Our target was a PH domain-containing protein from Cyanobacteriota, or possibly a single domain of it. The site lay mostly on its helices, with smaller contributions from strands and a loop.

Here is the target sequence: MFKVVYQNSEQEFERWTEALDYAKALIPNCKSLFADIRIYHEKELIWIYSRSHKYPQYIGAGTYDRLARLFILETMEEEEEKRR

The binder was a nanobody of 122 residues, which began as: QWQLVESGGGLVQAGGSLRLSCTASGFTFGFVPMGWYRQTAGNEREWVAFITGGGNTEYADSVKGRFTISRDNAKNTVYLQMNSLKPEDTAVYYCAALDLFGVLSGDRYRYWGQGTPVTVSS

A model of the two together, with the target as the first chain:
Amino acid sequence: MFKVVYQNSEQEFERWTEALDYAKALIPNCKSLFADIRIYHEKELIWIYSRSHKYPQYIGAGTYDRLARLFILETMEEEEEKRR
Amino acid sequence: QWQLVESGGGLVQAGGSLRLSCTASGFTFGFVPMGWYRQTAGNEREWVAFITGGGNTEYADSVKGRFTISRDNAKNTVYLQMNSLKPEDTAVYYCAALDLFGVLSGDRYRYWGQGTPVTVSS
């Protein structure tokens, strides 16, 4: 389970790609210098965006590679379902 | 601006080998995950192989043991060594770069090359 946190709201997702899409859609709303958007996986912070940085940050050793592999696996499954 | 250029495609007999190359420019290549996809007429692109910035590799079941992905960060190039080719491997092969920083618009966080055609004859 992935949890996206922004201000006082939380939303949970089974898939990394869903959590990432949701968090990215919140970026235009994140206008305060002190606001951030966070993604947690099993209570561990793995991704954070704030407007003080140009890019989102991936937190923890090997996190970027692990989530890249998960992205590939999830998108393969989605594309296979679309083929009918 | 990110650019990916594939080369090395062509016509080869079944059982033969080809090596595809993809040269990247416009970004810091060494930590960007790179992949190869292929597409036959009338179908969606199909994932073939993937290599992370850290060098970890993954392969589609249909190519395991026959294809090897590698990268040379000094040359900003990713390779696909294709051995024991079958007619079923005939497709246009696309190089892809995965941008999970979410800044670039790409096709669902992916930047694509133009493709290099591979034909495997019996």

Residues are numbered sequentially along each chain, not by an antibody scheme. Every structure and outcome I describe was computed, and none was measured.

We began in the binder's CDR2 loop with p.Thr52Lys. The threonine had hydrogen-bonded to target Asp65 and rested against both it and Arg69. Introducing lysine sharply decreased predicted affinity. No reliable pose emerged, but a long, positive side chain probably fitted poorly beside the target's arginine.

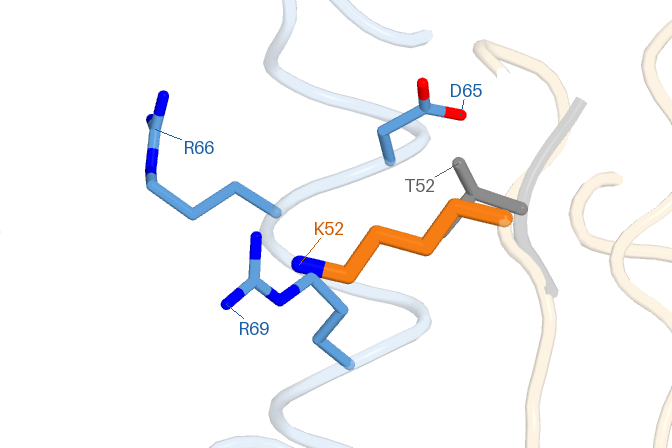
The p.Thr52Lys variant is laid onto the earlier pose, with the old side chain gray, the new one orange, and target Asp65, Arg66 and Arg69 blue. In every panel, a dashed line is a polar contact in that particular model; the discussion ignores those that don't recur across predictions.

Next, p.Glu58Tyr replaced a CDR2 glutamate that formed a salt bridge with target Arg69. For this binder, the substitution was predicted to hinder binding. The complex could not be modelled with confidence, though losing the charge pair was a plausible cause.

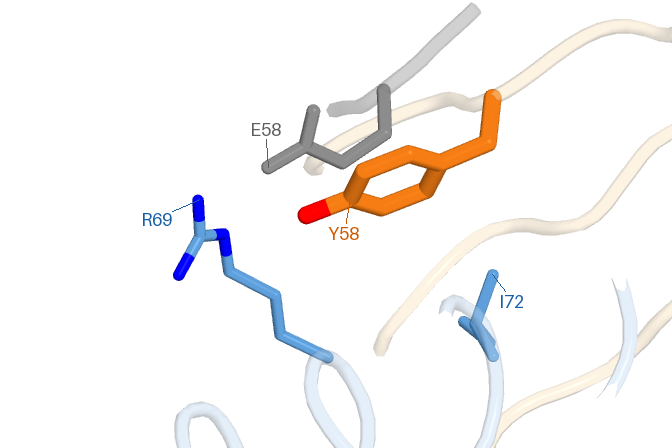
Here is p.Glu58Tyr with target Arg69 and Ile72.

In the same loop, p.Gly54Ala added a methyl group where the backbone hydrogen-bonded to target Asp65. The computed verdict was an equivalent binder, so the starting design remained the current lead. Alanine only grazed that aspartate, suggesting that this particular bond was dispensable.

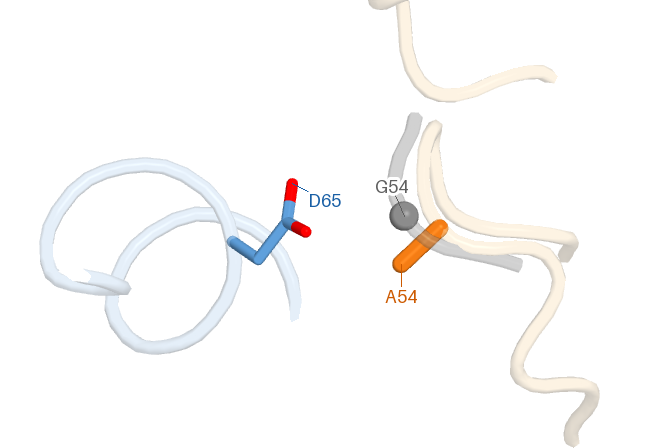
This view shows p.Gly54Ala with target Asp65.

With p.Phe50Ser, CDR2 gave up a ring that lay against target Ala68, Arg69 and Ile72. This was a weaker predicted hit than the current lead. Its placement was uncertain, but a small, polar serine presumably could not cover that stretch of helix.

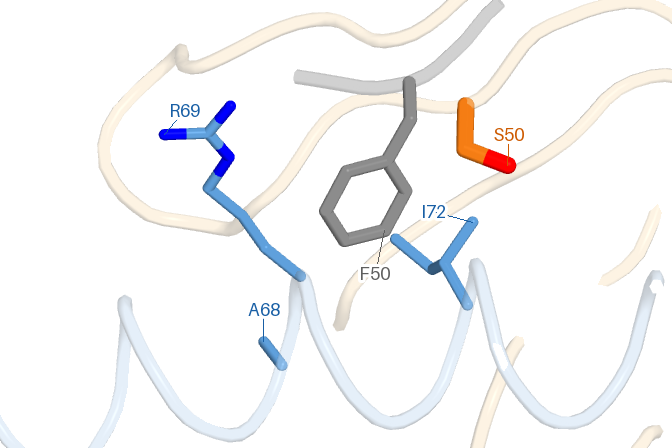
Target Ala68, Arg69 and Ile72 accompany p.Phe50Ser.

Over in CDR3, p.Leu98Tyr changed a leucine that touched target Ala68 and Phe71. Modelled recognition improved, and this variant became the current lead. The tyrosine sat against target Ile72, and its neighbours rearranged. Binder Pro33 moved from target Tyr64 and Ala68 to Ile72, which binder Trp47 released. Binder Phe50 reached target Leu73, and binder Phe31 gained a backbone hydrogen bond to target Tyr64. The larger ring may have seated the loops better around the isoleucine.

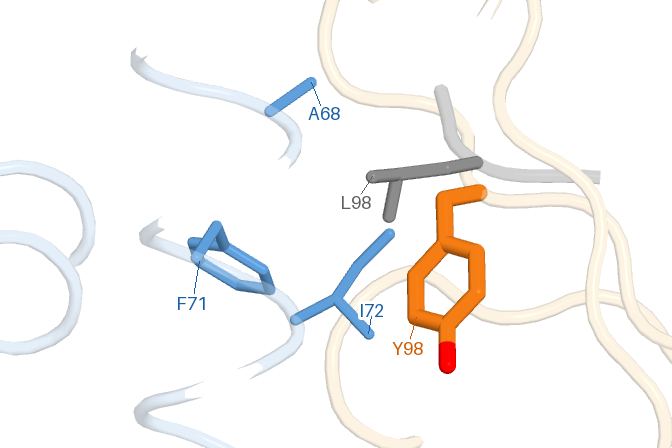
Here is p.Leu98Tyr with target Ala68, Phe71 and Ile72.

On that background, p.Pro33Leu replaced the CDR1 proline now touching target Ile72. Introducing leucine greatly decreased predicted affinity and left no trustworthy pose. Proline's compact, rigid ring may have suited a space too tight for leucine.

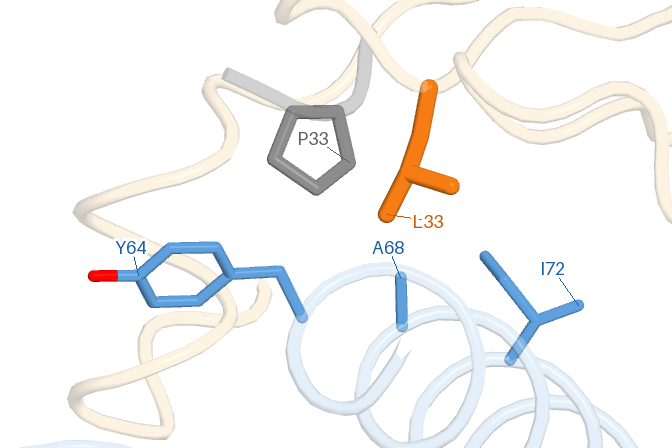
This view shows p.Pro33Leu with target Tyr64, Ala68 and Ile72.

Then p.Phe50Trp enlarged the ring lying across target Arg69, Ile72 and Leu73. It was predicted to hinder binding severely. Tryptophan kept the first two contacts but missed Leu73, while binder Thr52 lost target Arg69 and binder Gly53 lost its backbone hydrogen bond to target Asp65. Taken with serine, this suggested a space sized for phenylalanine.

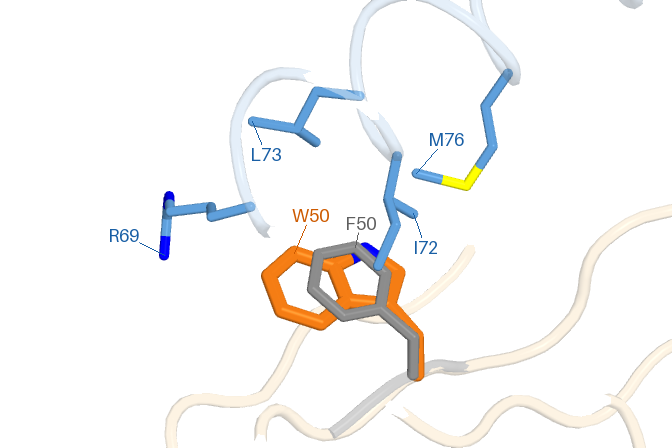
Target Arg69, Ile72, Leu73 and Met76 accompany p.Phe50Trp.

In CDR3, p.Arg110Ser replaced the arginine that formed a salt bridge with target Glu79. The computed verdict was an impaired binder. Serine made no lasting contact, and the loop lost hydrogen bonds to target Lys24 and Asp21. New contacts with target Tyr55 and Thr75 apparently could not make up for those bonds and the charge pair.

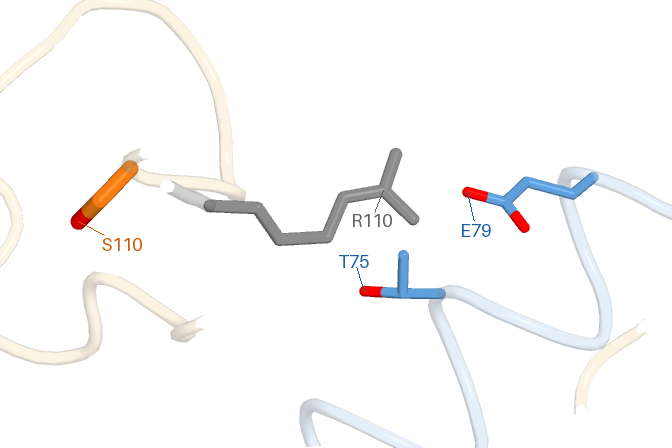
Here is p.Arg110Ser with target Thr75 and Glu79.

The substitution p.Leu104Gln put a polar amide where a CDR3 leucine had only brushed target Lys24. The predicted hit was comparable to the current lead and was not kept. Glutamine stayed just as marginal, which probably explained the tolerance, although binder Phe101 picked up target Tyr55.

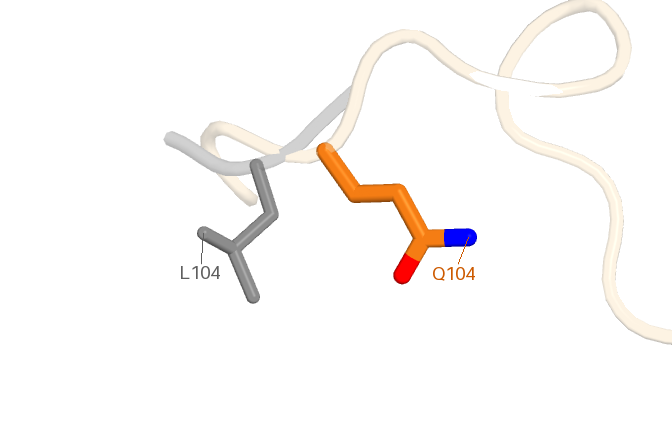
This view shows p.Leu104Gln, with no target residue near enough to draw.

With p.Arg110Trp, the partner of target Glu79 became a bulky aromatic. Modelled recognition was far poorer than in the current lead, and no dependable pose was found. Neither a small nor a large neutral residue had stood in for arginine, which pointed to its charge.

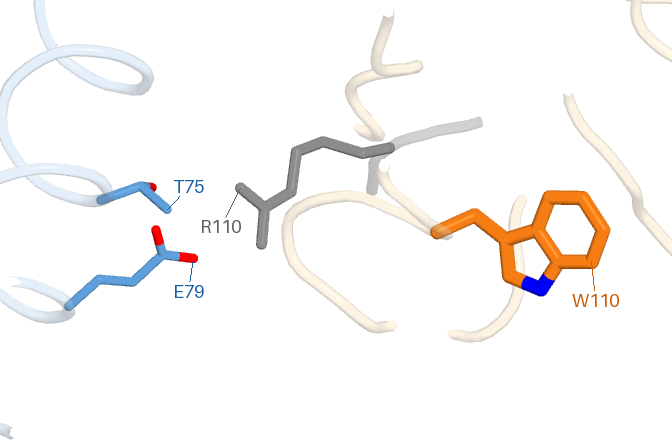
Target Thr75 and Glu79 accompany p.Arg110Trp.

Back in CDR2, p.Glu58Trp replaced the glutamate that paired with target Arg69 and by now also touched Leu73. Introducing tryptophan steeply decreased predicted affinity. It lay against that arginine without a salt bridge, while binder Phe50 lost target Arg69 and Leu73, and binder Pro33 lost target Ile72. Lost charge and added bulk probably both mattered.

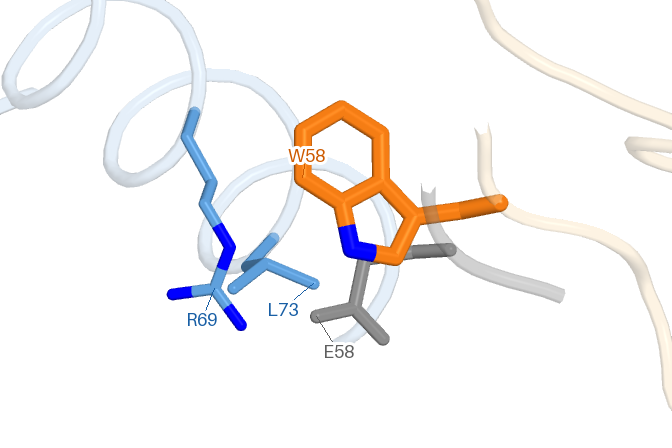
Here is p.Glu58Trp with target Arg69 and Leu73.

Next, p.Phe101Leu trimmed a CDR3 side chain that leaned on target Tyr58 and Tyr64. This was predicted to help binding, and it joined Tyr98 in the current lead. Leucine kept only the Tyr64 contact, and backbone hydrogen bonds to target Lys24, Tyr58 and Tyr64 disappeared. However, binder Leu100 gained target Ile72, and binder Tyr109 gained target Thr75. Perhaps the smaller residue let the loop settle along the helix.

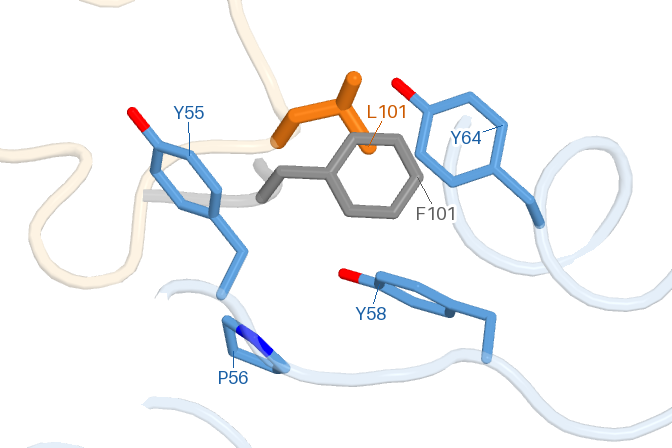
This view shows p.Phe101Leu with target Tyr55, Pro56, Tyr58 and Tyr64.

Then p.Glu58Phe put a plain aromatic ring in place of the glutamate bridging to target Arg69 and touching Leu73. The computed verdict was a badly impaired binder. Phenylalanine touched both residues, but the pose shifted, and binder Glu44 lost its salt bridge with target Arg83. All three aromatics had now fallen short here, suggesting that packing could not replace the negative charge.

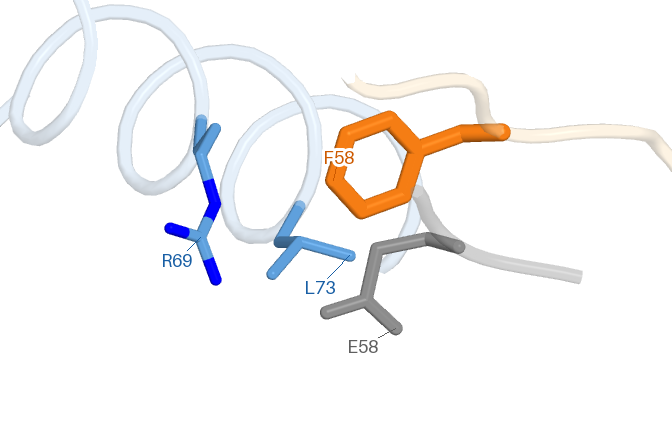
Target Arg69 and Leu73 accompany p.Glu58Phe.

In CDR3, p.Ser105Asp added a negative charge where serine had skimmed target Lys24. This was a weaker predicted hit than the current lead. Aspartate found no stable partner, although binder Leu100 and Leu101 regained contact with target Tyr58. The contacts did not readily explain the decline.

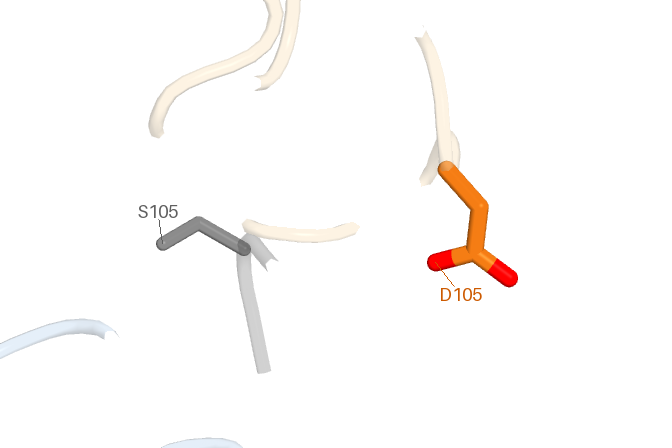
For p.Ser105Asp, the old binder is laid onto the new pose, with no target residue near enough to draw.

Next door, p.Leu104Ala shortened the leucine that lightly touched target Lys24. Modelled recognition was about equal to that of the current lead, so leucine stayed. Alanine made a backbone hydrogen bond to that lysine, and binder Leu101 reached target Tyr58. As with glutamine, side-chain identity seemed to matter little.

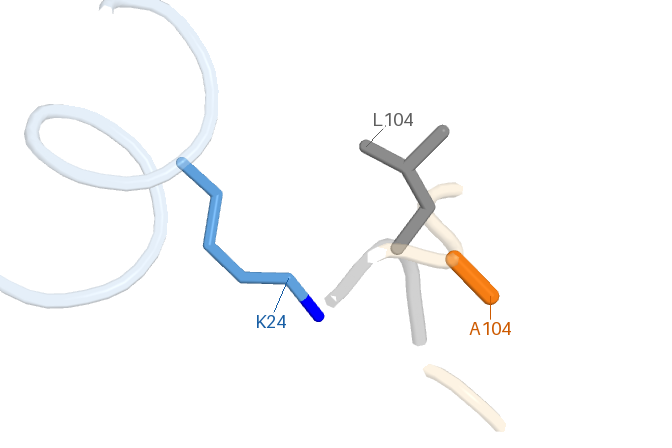
Here is p.Leu104Ala with target Lys24.

The substitution p.Asp107Ser removed a CDR3 charge that had no persistent contact with the target. Introducing serine increased predicted affinity, and this variant became the current lead. Serine had no steady partner either, but binder Leu104 now met target Leu20. The benefit was presumably indirect, through loop shape or overall charge.

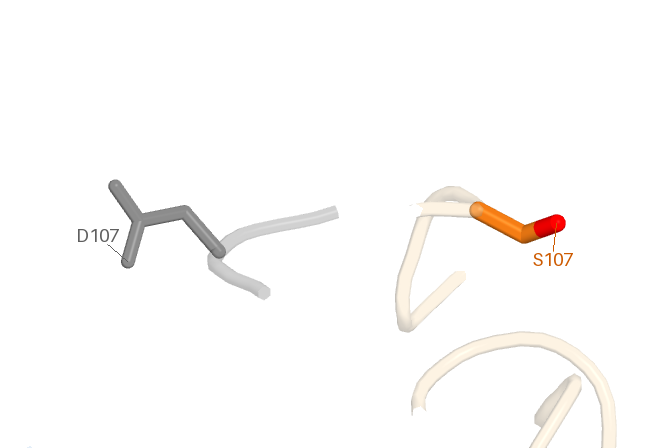
For p.Asp107Ser, the old binder is laid onto the new pose, with no target residue near enough to draw.

On this background, p.Pro33Leu was tried again, with the proline still against target Ile72. It was predicted to hinder binding severely, and again gave no credible pose. The intervening CDR3 changes had apparently made leucine no easier to accommodate.

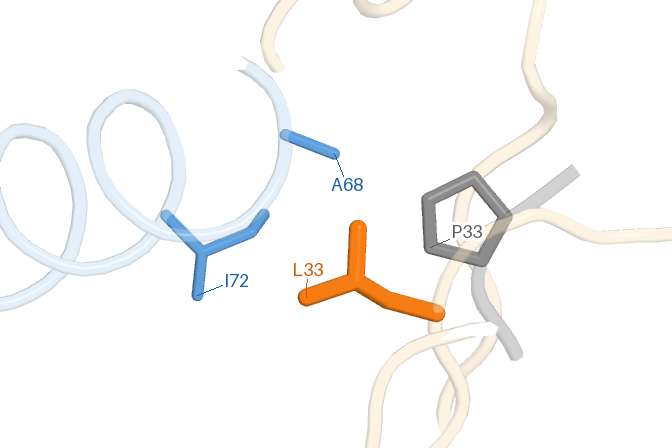
This view shows p.Pro33Leu with target Ala68 and Ile72.

The best design overall therefore carried p.Leu98Tyr/p.Phe101Leu/p.Asp107Ser. It was predicted to bind far better than the starting design, with moderate confidence in the modelled interface.

Its sequence was: QWQLVESGGGLVQAGGSLRLSCTASGFTFGFVPMGWYRQTAGNEREWVAFITGGGNTEYADSVKGRFTISRDNAKNTVYLQMNSLKPEDTAVYYCAAYDLLGVLSGSRYRYWGQGTPVTVSS

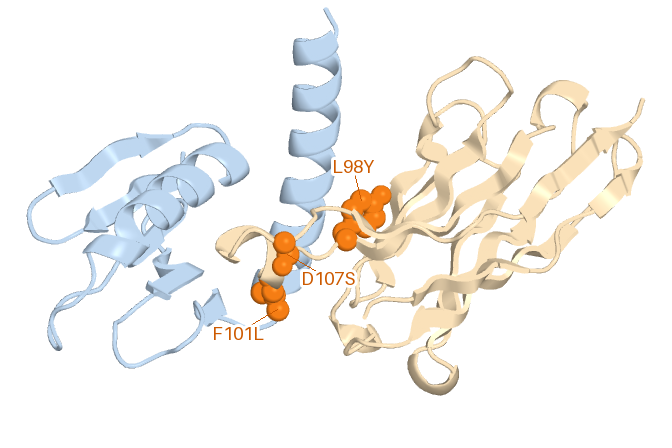
The whole final complex shows the target in pale blue, the binder in pale orange, and the side chains that differ from the start as orange spheres.

So what did this target want from a binder? The predictions favored hydrophobic cover along the target helix from Tyr64 to Met76, centred on Ile72. On the binder, that meant compact Pro33, aromatic Phe50 and Tyr98, and leucine over phenylalanine at 101. Binder Trp47, Leu100 and Tyr109 extended the cover, though they were never varied.

Around that patch, the predictions favored matched polar partners: small binder Thr52 hydrogen-bonding to target Asp65, acidic binder Glu58 facing target Arg69, and basic binder Arg110 facing target Glu79. At the edge of CDR3, they favored serine over aspartate at both 105 and 107, while 104 tolerated change. The things to avoid, by these predictions, were giving up either of those salt bridges, placing lysine at 52 or leucine at 33, and swapping the ring at 50 for something much smaller or larger.